# Interface edits in an antibody Fv against ribosomal protein S15

Target, 30S ribosomal protein S15 from Ostreococcus: MAEFQKSASDTGSSGVQIALLTKRIEGLTAHLIKNKKDYATQRGLKKLLGQRSRLQNYLKKRDFNEYSKVMSGLGLRMK

Starting Fv: VH: QVQLQESGPGLVKPSETLSLTCTVSGFSIRKDLWHWVRQAPGKGLEWLGVILGSGYAYYNTPFTSRLTISVDTSKNQFSLKLSSVTAADTAVYYCARIDDYYFDHWGQGTLVTVSS VL: EIVLTQSPDFQSVTPKEKVTITCRASQSVGSLLHWYQQKPDQSPKLLIKHASQSVSGIPSRFSGSGSGTDFTLTINSLEAEDAATYYCQQGNQVPFTFGQGTKLEIK

In silico complex, binder last:
């Protein structure tokens, strides 16, 4: 699994990264519903959720309007 | 089976706006990230930008002032407009879908020539 | 922006030979490095994903390796149909970037 590289100065790229992570998370979640004992994938999913959460918090602090657009567009619940 | 097809004028005059549409079939445009990539004759591939089904877009830095990508979910299409074109914008334009950080589907490409 | 530098730019190759193409990233992309083949007047075709993972429908003679900044595409026994231009692409961050390409020709 690639280590997350934060694009801290560009809130637009953060929104794209949140979207990419969300698509990946949805795919792994669907896989795990069918393969509940795939513990390596469970660990990978946990890491992706952490990465997305950190990026969401970064975006929320830097540009709340952009954060709102991204979360709403992805159907994700704002905190 | 997902298919992407570019359409639009093959010839555009300098200083005018290049406009292309990608029609997506076999998959809902709402569910993914949709990309434009171009390739000047004899040159490499250049990523232009991305749009989400929600309309959220991000553009490669050199194009931020000239490029607009939009989506029409009712037609299952996304579009590109590039304003103030020059001969340097002559290229084959591809629409593409990303999966897990790689492009898994490409349109056939359409050549757009910028010429008087 | 992550710059991808391929080597060589061009190679003239005899069938059946082993061919190696390299891609070096200006900063780490982890395993998010992908390889494409492009023949004249065609769209790029995915060959290898995530540095080393096979793609359905791609001949087993194509393989990939590497992580971080240094990556290699290998064609174990070159076939005439493999004459094409090859590109690497990083998916680690936007803007997504491609290497400049490696053109393979048949001797």
């Amino acid at each position: 699994m690639a280590e997350f590289q934060k694009s801290a100065s560009d809130t637009g790229s953060s929104g794209v990264q949140i979207a990419l992570l969300t698509k990946r998370i949805e795919g792994l979640t669907a896989h795990l519903i069918k393969n509940k004992k795939d513990y390596a994938t469970q660990r990978g999913l946990k890491k992706l959720l952490g990465q997305r959460s950190r990026l969401q918090n970064y975006l929320k602090k830097r540009d709340f309007n952009e954060y709102s657009k991204v979360m709403s567009g992805l159907g994700l619940r704002m905190k | 089976q997902v298919q992407l097809q570019e359409s639009g004028p093959g010839l555009v005059k300098p200083s005018e706006t290049l406009s292309l549409t990608c029609t997506v079939s076999g998959f809902s445009i709402r569910k993914d990230l949709w990309h434009w990539v171009r390739q000047a004759p004899g040159k490499g591939l250049e990523w232009l930008g991305v749009i989400l089904g929600s309309g959220y877009a991000y553009y490669n830095t050199p194009f931020t002032s000239r490029l607009t990508i939009s989506v029409d979910t009712s037609k299952n299409q996304f579009s590109l407009k590039l304003s103030s074109v020059t001969a340097a914008d002559t290229a084959v334009y591809y629409c593409a879908r990303i999966d897990d950080y790689y492009f898994d589907h490409w349109g056939q490409g359409t050549l757009v020539t910028v010429s008087s | 922006e992550i710059v991808l530098t391929q080597s060589p730019d061009f190679q003239s190759v005899t069938p059946k030979e082993k061919v190696t193409i390299t891609c070096r990233a200006s900063q780490s992309v982890g395993s998010l490095l992908h390889w494409y083949q492009q023949k004249p007047d065609q769209s790029p075709k995915l060959l290898i994903k995530h540095a080393s993972q096979s793609v359905s429908g791609i001949p087993s003679r194509f393989s990939g390796s590497g992580s971080g900044t240094d990556f290699t595409l290998t064609i174990n026994s070159l076939e005439a149909e493999d004459a094409a231009t090859y590109y690497c692409q990083q998916g680690n961050q936007v803007p997504f970037t491609f290497g400049q390409g490696t053109k393979l020709e048949i001797k």

The site is largely helical. Heavy Leu33, Val50, Leu52, Ile98 and Tyr101 and light Val94 cover a hydrophobic patch formed by target Val16, Ala19, Leu20 and Leu74. Heavy Tyr56 and Tyr58 lie around target Gly12, while heavy Asp32 and Asp100 form salt bridges with target Lys23 and Arg24, respectively. Numbering is sequential along each chain.

All structures and binding outcomes are computational estimates, and none has been measured. Each step edits the parent sequence, meaning the best design so far, and is compared with it.

## CDR-L3 and the neighbouring loops

Step 1 combines heavy p.Ser54Leu and p.Ile98Tyr with light p.Asn92Thr and p.Val94Met, a large setback for predicted binding. The original residues contact target Gly73, Leu20 and Lys23 from the heavy chain, and target Gln17, Ser13 and Val16 from the light. The variant cannot be placed reliably, and no single edit can be blamed.

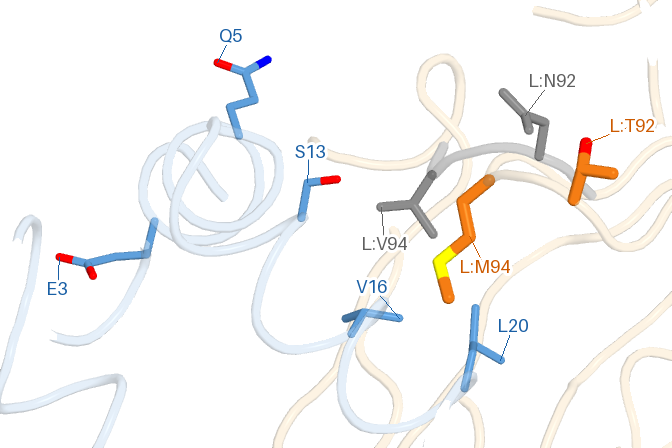
Light p.Val94Met and p.Asn92Thr, with old side chains gray, new ones orange, and target Ser13, Val16 and Leu20 blue. Only one of the repeated predictions is pictured each time, with dashes for its possible hydrogen bonds; only those that persist from model to model count as bonds in the text.

In step 2, light p.Gly91Ser weakens predicted binding. Neither residue steadily touches the target, but the pose shifts and heavy Ile98 loses its backbone hydrogen bond to target Lys23. The effect appears indirect, perhaps depending on how the surrounding loops accommodate a side chain.

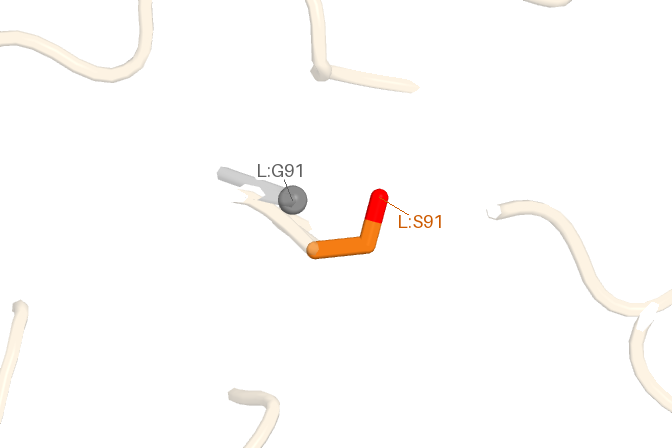
Light p.Gly91Ser, with no target residue near enough to draw.

Step 3, light p.Phe96Trp, comes out far behind in computed affinity. Phenylalanine only grazes target Leu20, and tryptophan leaves no dependable pose. The larger indole may not fit the available space.

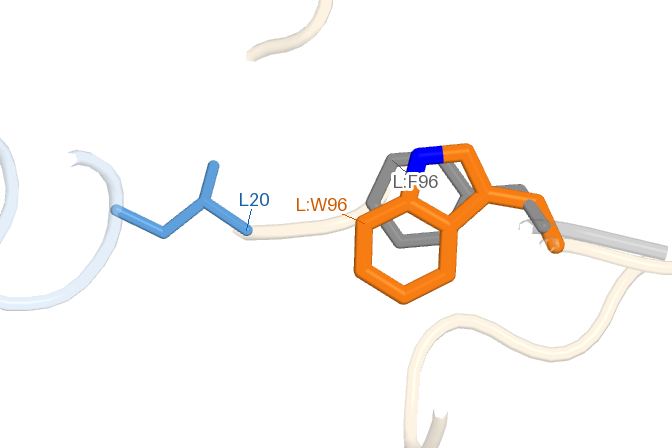
Light p.Phe96Trp beside target Leu20.

## CDR-H1 and the basic edge

In step 4, heavy p.Asp32Phe renders the modelled binder much less sticky. The edit removes the salt bridge to target Lys23, and the new binding geometry is uncertain. A compact polar residue probably suits this lysine better than an aromatic ring does.

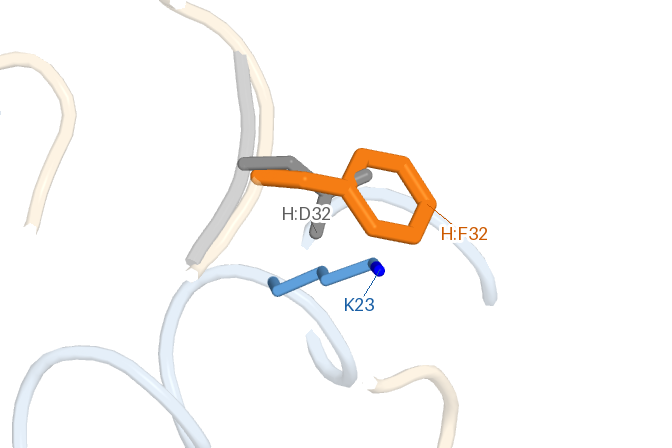
Heavy p.Asp32Phe near target Lys23, with the variant laid onto the parent pose.

Step 5 joins heavy p.Asp32Pro and p.Ser54Val to light p.Val29Thr and p.Ser31Val, and the variant is predicted to associate far less readily. The original heavy residues meet target Lys23 and Gly73, whereas the light pair makes little contact. Proline cannot keep the salt bridge, but without a credible pose the cause remains unresolved.

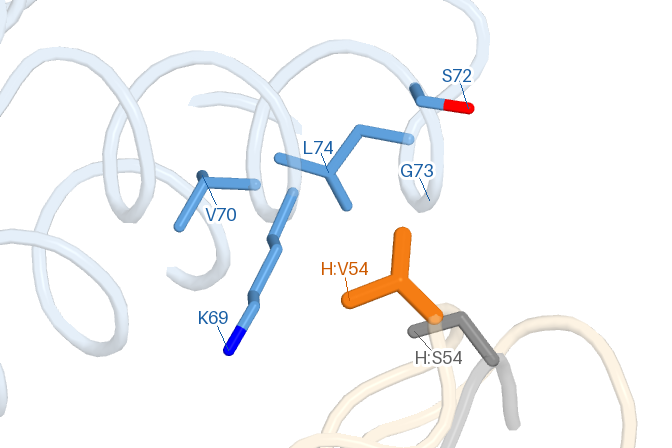
Heavy p.Ser54Val overlaid on the parent pose, near target Lys69, Ser72 and Gly73.

## The hydrophobic patch and its rim

In step 6, heavy p.Ser54Arg, p.Ile98Tyr and p.Tyr101Ser with light p.Gly30Gln lose on predicted affinity. Heavy Arg54 still meets target Gly73, and heavy Tyr98 rests against target Leu20 and Lys23 without the former backbone hydrogen bond. Light Gln30 makes no steady contact. The pose shifts, and both heavy Ser101 and heavy Leu33 lack the earlier contact with target Leu20, suggesting poorer hydrophobic coverage.

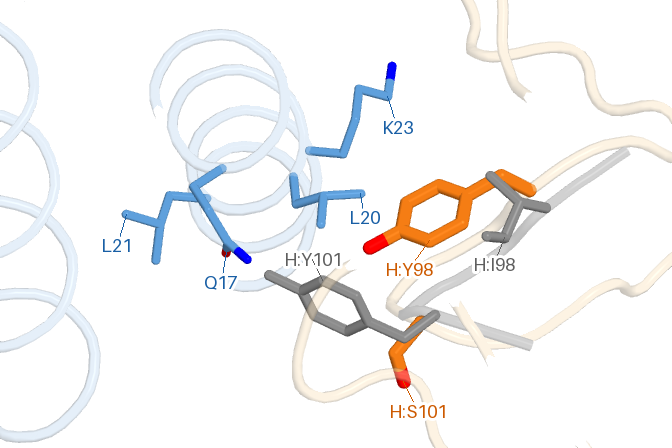
Heavy p.Ile98Tyr and p.Tyr101Ser with target Gln17, Leu20, Leu21 and Lys23.

Introduced in step 7, light p.Val94Gln is roughly neutral for predicted binding and is not retained. Valine lies against target Ser13 and Val16; glutamine keeps the latter contact and hydrogen-bonds to target Ser13 and Gln17. These bonds may merely repay the cost of removing water from the amide.

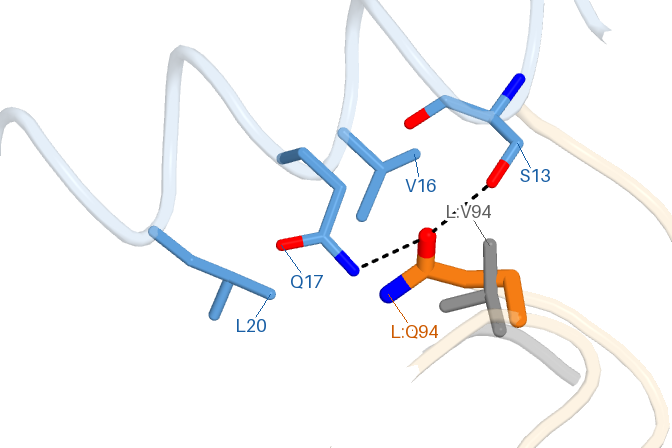
Light p.Val94Gln among target Ser13, Val16, Gln17 and Leu20.

In step 8, heavy p.Ala57Lys, p.Tyr58Phe and p.Tyr101Gly with light p.Gly30Asn weaken computed binding. Heavy Phe58, lacking a hydroxyl, loses the hydrogen bond to target Asp10, and heavy Gly101 gives up target Leu20 as the pose shifts. Either loss could matter; the other two positions make no steady contact before or after.

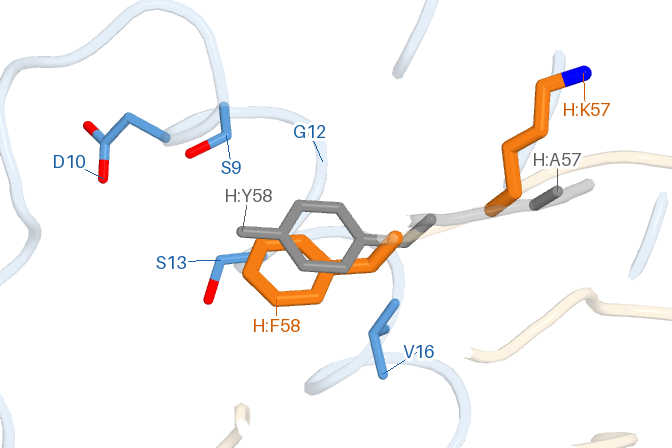
Heavy p.Tyr58Phe and p.Ala57Lys with target Asp10, Gly12, Ser13 and Val16.

Step 9, comprising heavy p.Lys31Thr, p.Ser54Gly and p.Tyr101Gly and light p.Gly91Ser, comes out behind in predicted affinity. The new glycines lose the contacts with target Gly73 and Leu20. The binder adopts a different pose, with heavy Gly101 and light Ser91 brushing target Lys34, so the removed side chains may help locate it.

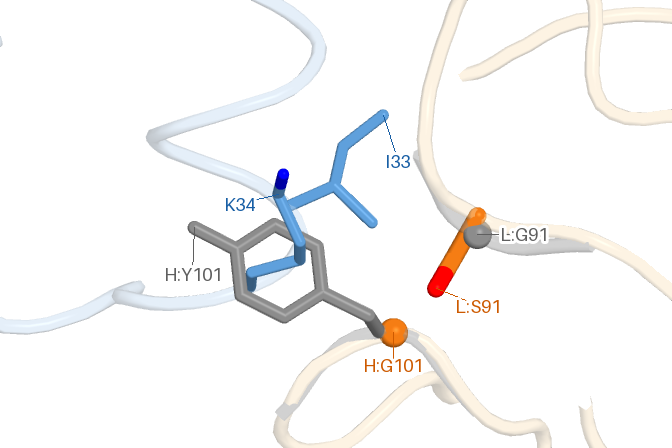
Heavy p.Tyr101Gly and light p.Gly91Ser near target Ile33 and Lys34, with the parent binder laid onto the new pose.

In step 10, heavy p.Ser54Tyr is expected to make the binder far less sticky. Serine sits against target Gly73, while the tyrosine variant has no reliable placement. Such a close approach to the target backbone may leave little room for a rigid ring.

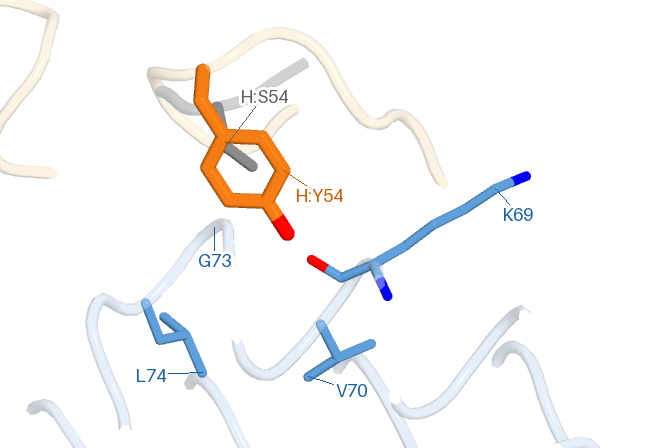
Heavy p.Ser54Tyr overlaid on the parent pose, beside target Lys69, Val70, Gly73 and Leu74.

With heavy p.Tyr56Phe, p.Tyr58Arg and p.Tyr101Ser and light p.Asn92Thr, the step 11 variant is predicted to associate much less readily. The three tyrosines originally cover target Gly12, Val16, Leu20 and Val70, and light Asn92 bonds to target Gln17. No trustworthy pose emerges. Losing two aromatic rings is a plausible cause, although no edit is isolated.

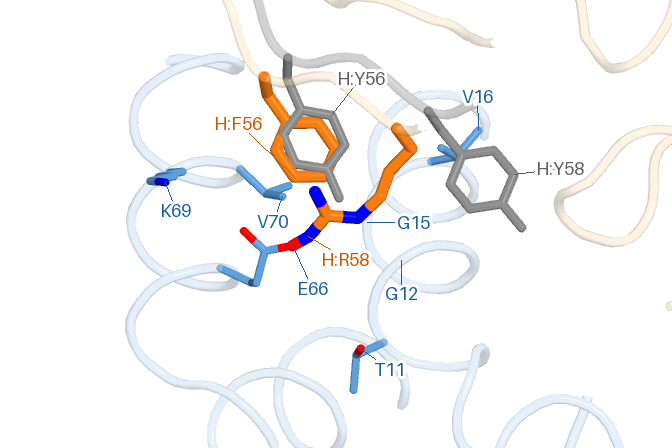
Heavy p.Tyr56Phe and p.Tyr58Arg with target Gly12, Val16, Glu66 and Val70.

In step 12, light p.Phe96Ile loses on computed affinity. The faint contact with target Leu20 disappears. Taken with the tryptophan result, this suggests that phenylalanine's size and flat shape suit the position.

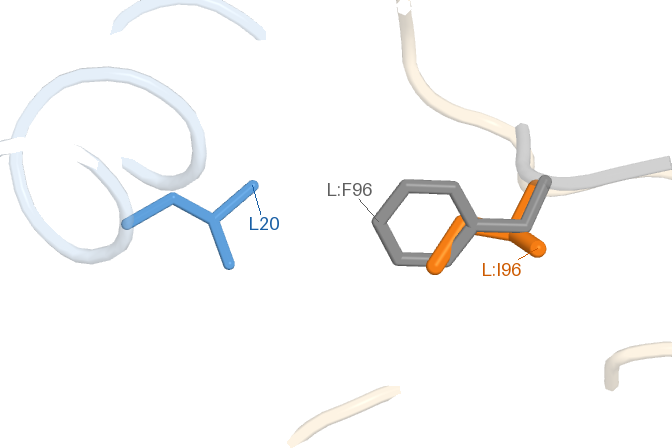
Light p.Phe96Ile and target Leu20.

Introduced alone in step 13, heavy p.Ile98Tyr is a large setback for predicted binding, and the starting Fv remains the parent sequence. Isoleucine lies against target Leu20 and bonds through its backbone to target Lys23; the variant cannot be positioned confidently. Tyrosine does find a pose in step 6, so room for its ring may depend on neighbouring residues.

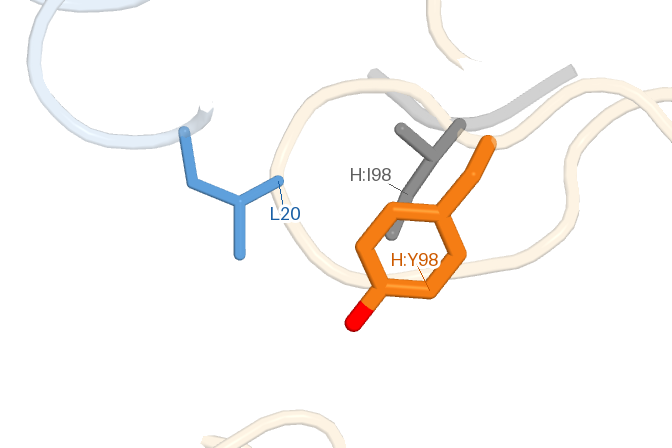
Heavy p.Ile98Tyr beside target Leu20.

## CDR-H1, CDR-H2 and CDR-L3 along the helices

In step 14, heavy p.Lys31Gly, p.Asp32Asn, p.Gly53Ala and p.Tyr56Phe together strengthen predicted binding, and all enter the parent sequence. Heavy Gly31 gains a backbone hydrogen bond to target Lys23, while heavy Asn32 gives up the salt bridge and only skims that lysine. Heavy Phe56 loses the hydrogen bonds to target Gly12 and Glu66 but extends its packing to target Val16 and Lys69. Heavy Ala53 makes no steady contact.

As the pose shifts, heavy Val50 leaves target Val16, and heavy Ser54 moves from target Gly73 to Ser72 and Lys69, bonding to the latter's backbone. Heavy Arg97 is no longer close to target Lys23. Reduced charge repulsion and broader packing may both help, but the credit cannot be divided.

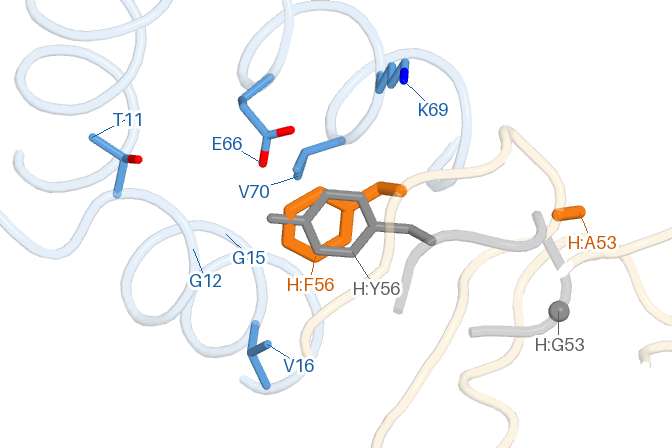
Heavy p.Tyr56Phe and p.Gly53Ala with target Gly12, Val16, Glu66, Lys69 and Val70.

Step 15, light p.Gly91Ser, comes out ahead in predicted affinity and is carried forward. Serine just reaches target Leu20, where glycine makes no steady contact. Elsewhere, heavy Gly31 gains a backbone-to-backbone hydrogen bond with target Gly73, heavy Leu52 settles against that same residue, and heavy Asn32 bonds to target Lys23. The same edit is unfavourable in step 2, so its apparently indirect effect depends on the heavy-chain background.

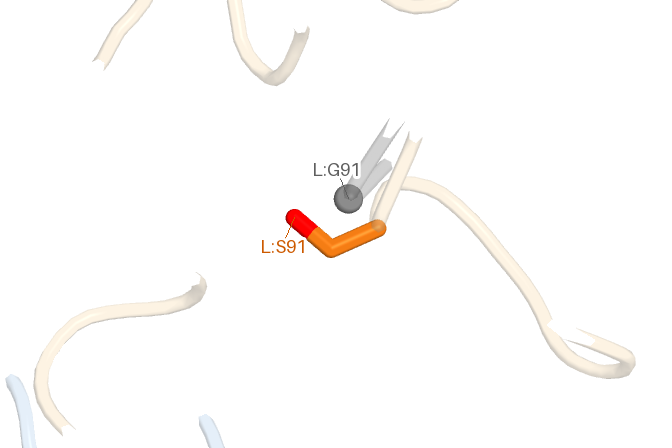
Light p.Gly91Ser, with no target residue within drawing range.

In step 16, light p.Asn92Gln leaves the modelled binder about as sticky as before and is not retained. Both residues bond to target Gln17 through the backbone, which probably explains why the longer side chain matters little.

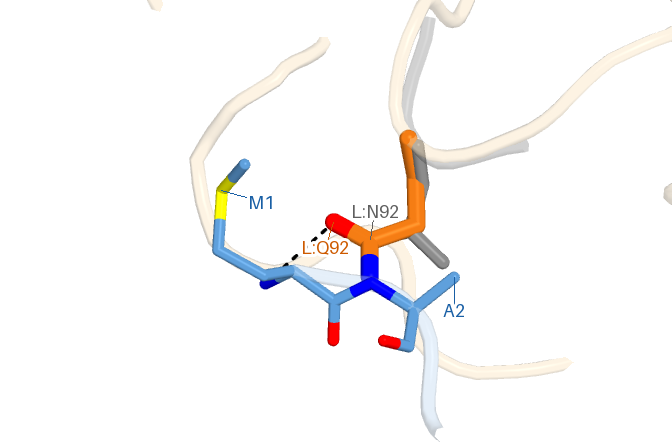
Light p.Asn92Gln with target Met1 and Ala2.

## The whole interface

The best design is that of step 15, with predicted binding far better than at the start. It carries heavy p.Lys31Gly, p.Asp32Asn, p.Gly53Ala and p.Tyr56Phe and light p.Gly91Ser.

Final Fv: VH: QVQLQESGPGLVKPSETLSLTCTVSGFSIRGNLWHWVRQAPGKGLEWLGVILASGFAYYNTPFTSRLTISVDTSKNQFSLKLSSVTAADTAVYYCARIDDYYFDHWGQGTLVTVSS VL: EIVLTQSPDFQSVTPKEKVTITCRASQSVGSLLHWYQQKPDQSPKLLIKHASQSVSGIPSRFSGSGSGTDFTLTINSLEAEDAATYYCQQSNQVPFTFGQGTKLEIK

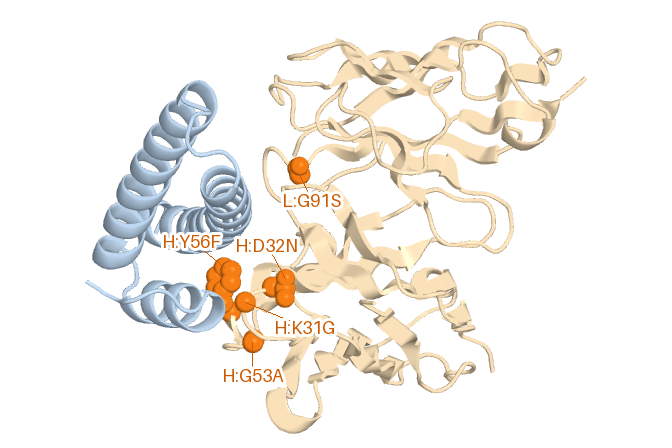
The final complex, with the target pale blue, the binder pale orange, and side chains that differ from the start as orange spheres.

The predictions favor hydrophobic coverage of target Val16, Ala19 and Leu20, supplied by heavy Leu33 and Leu52, light Val94, and aromatic rings at heavy 56, 58 and 101 and light 96. Around this patch they favor polar partners: the heavy Gly31 backbone and heavy Asn32 for target Lys23, acidic heavy Asp100 for target Arg24, and small heavy Ser54 for the backbone of target Lys69 and Gly73. Light 92 and 94 each tolerate glutamine, while serine at light 91 helps only alongside the retained heavy edits.

The predictions disfavor the bulky aromatic replacements tried at heavy 32, 54 and 98, and either tryptophan or isoleucine at light 96. They also argue against removing the ring at heavy 101, although that evidence comes only from combined edits.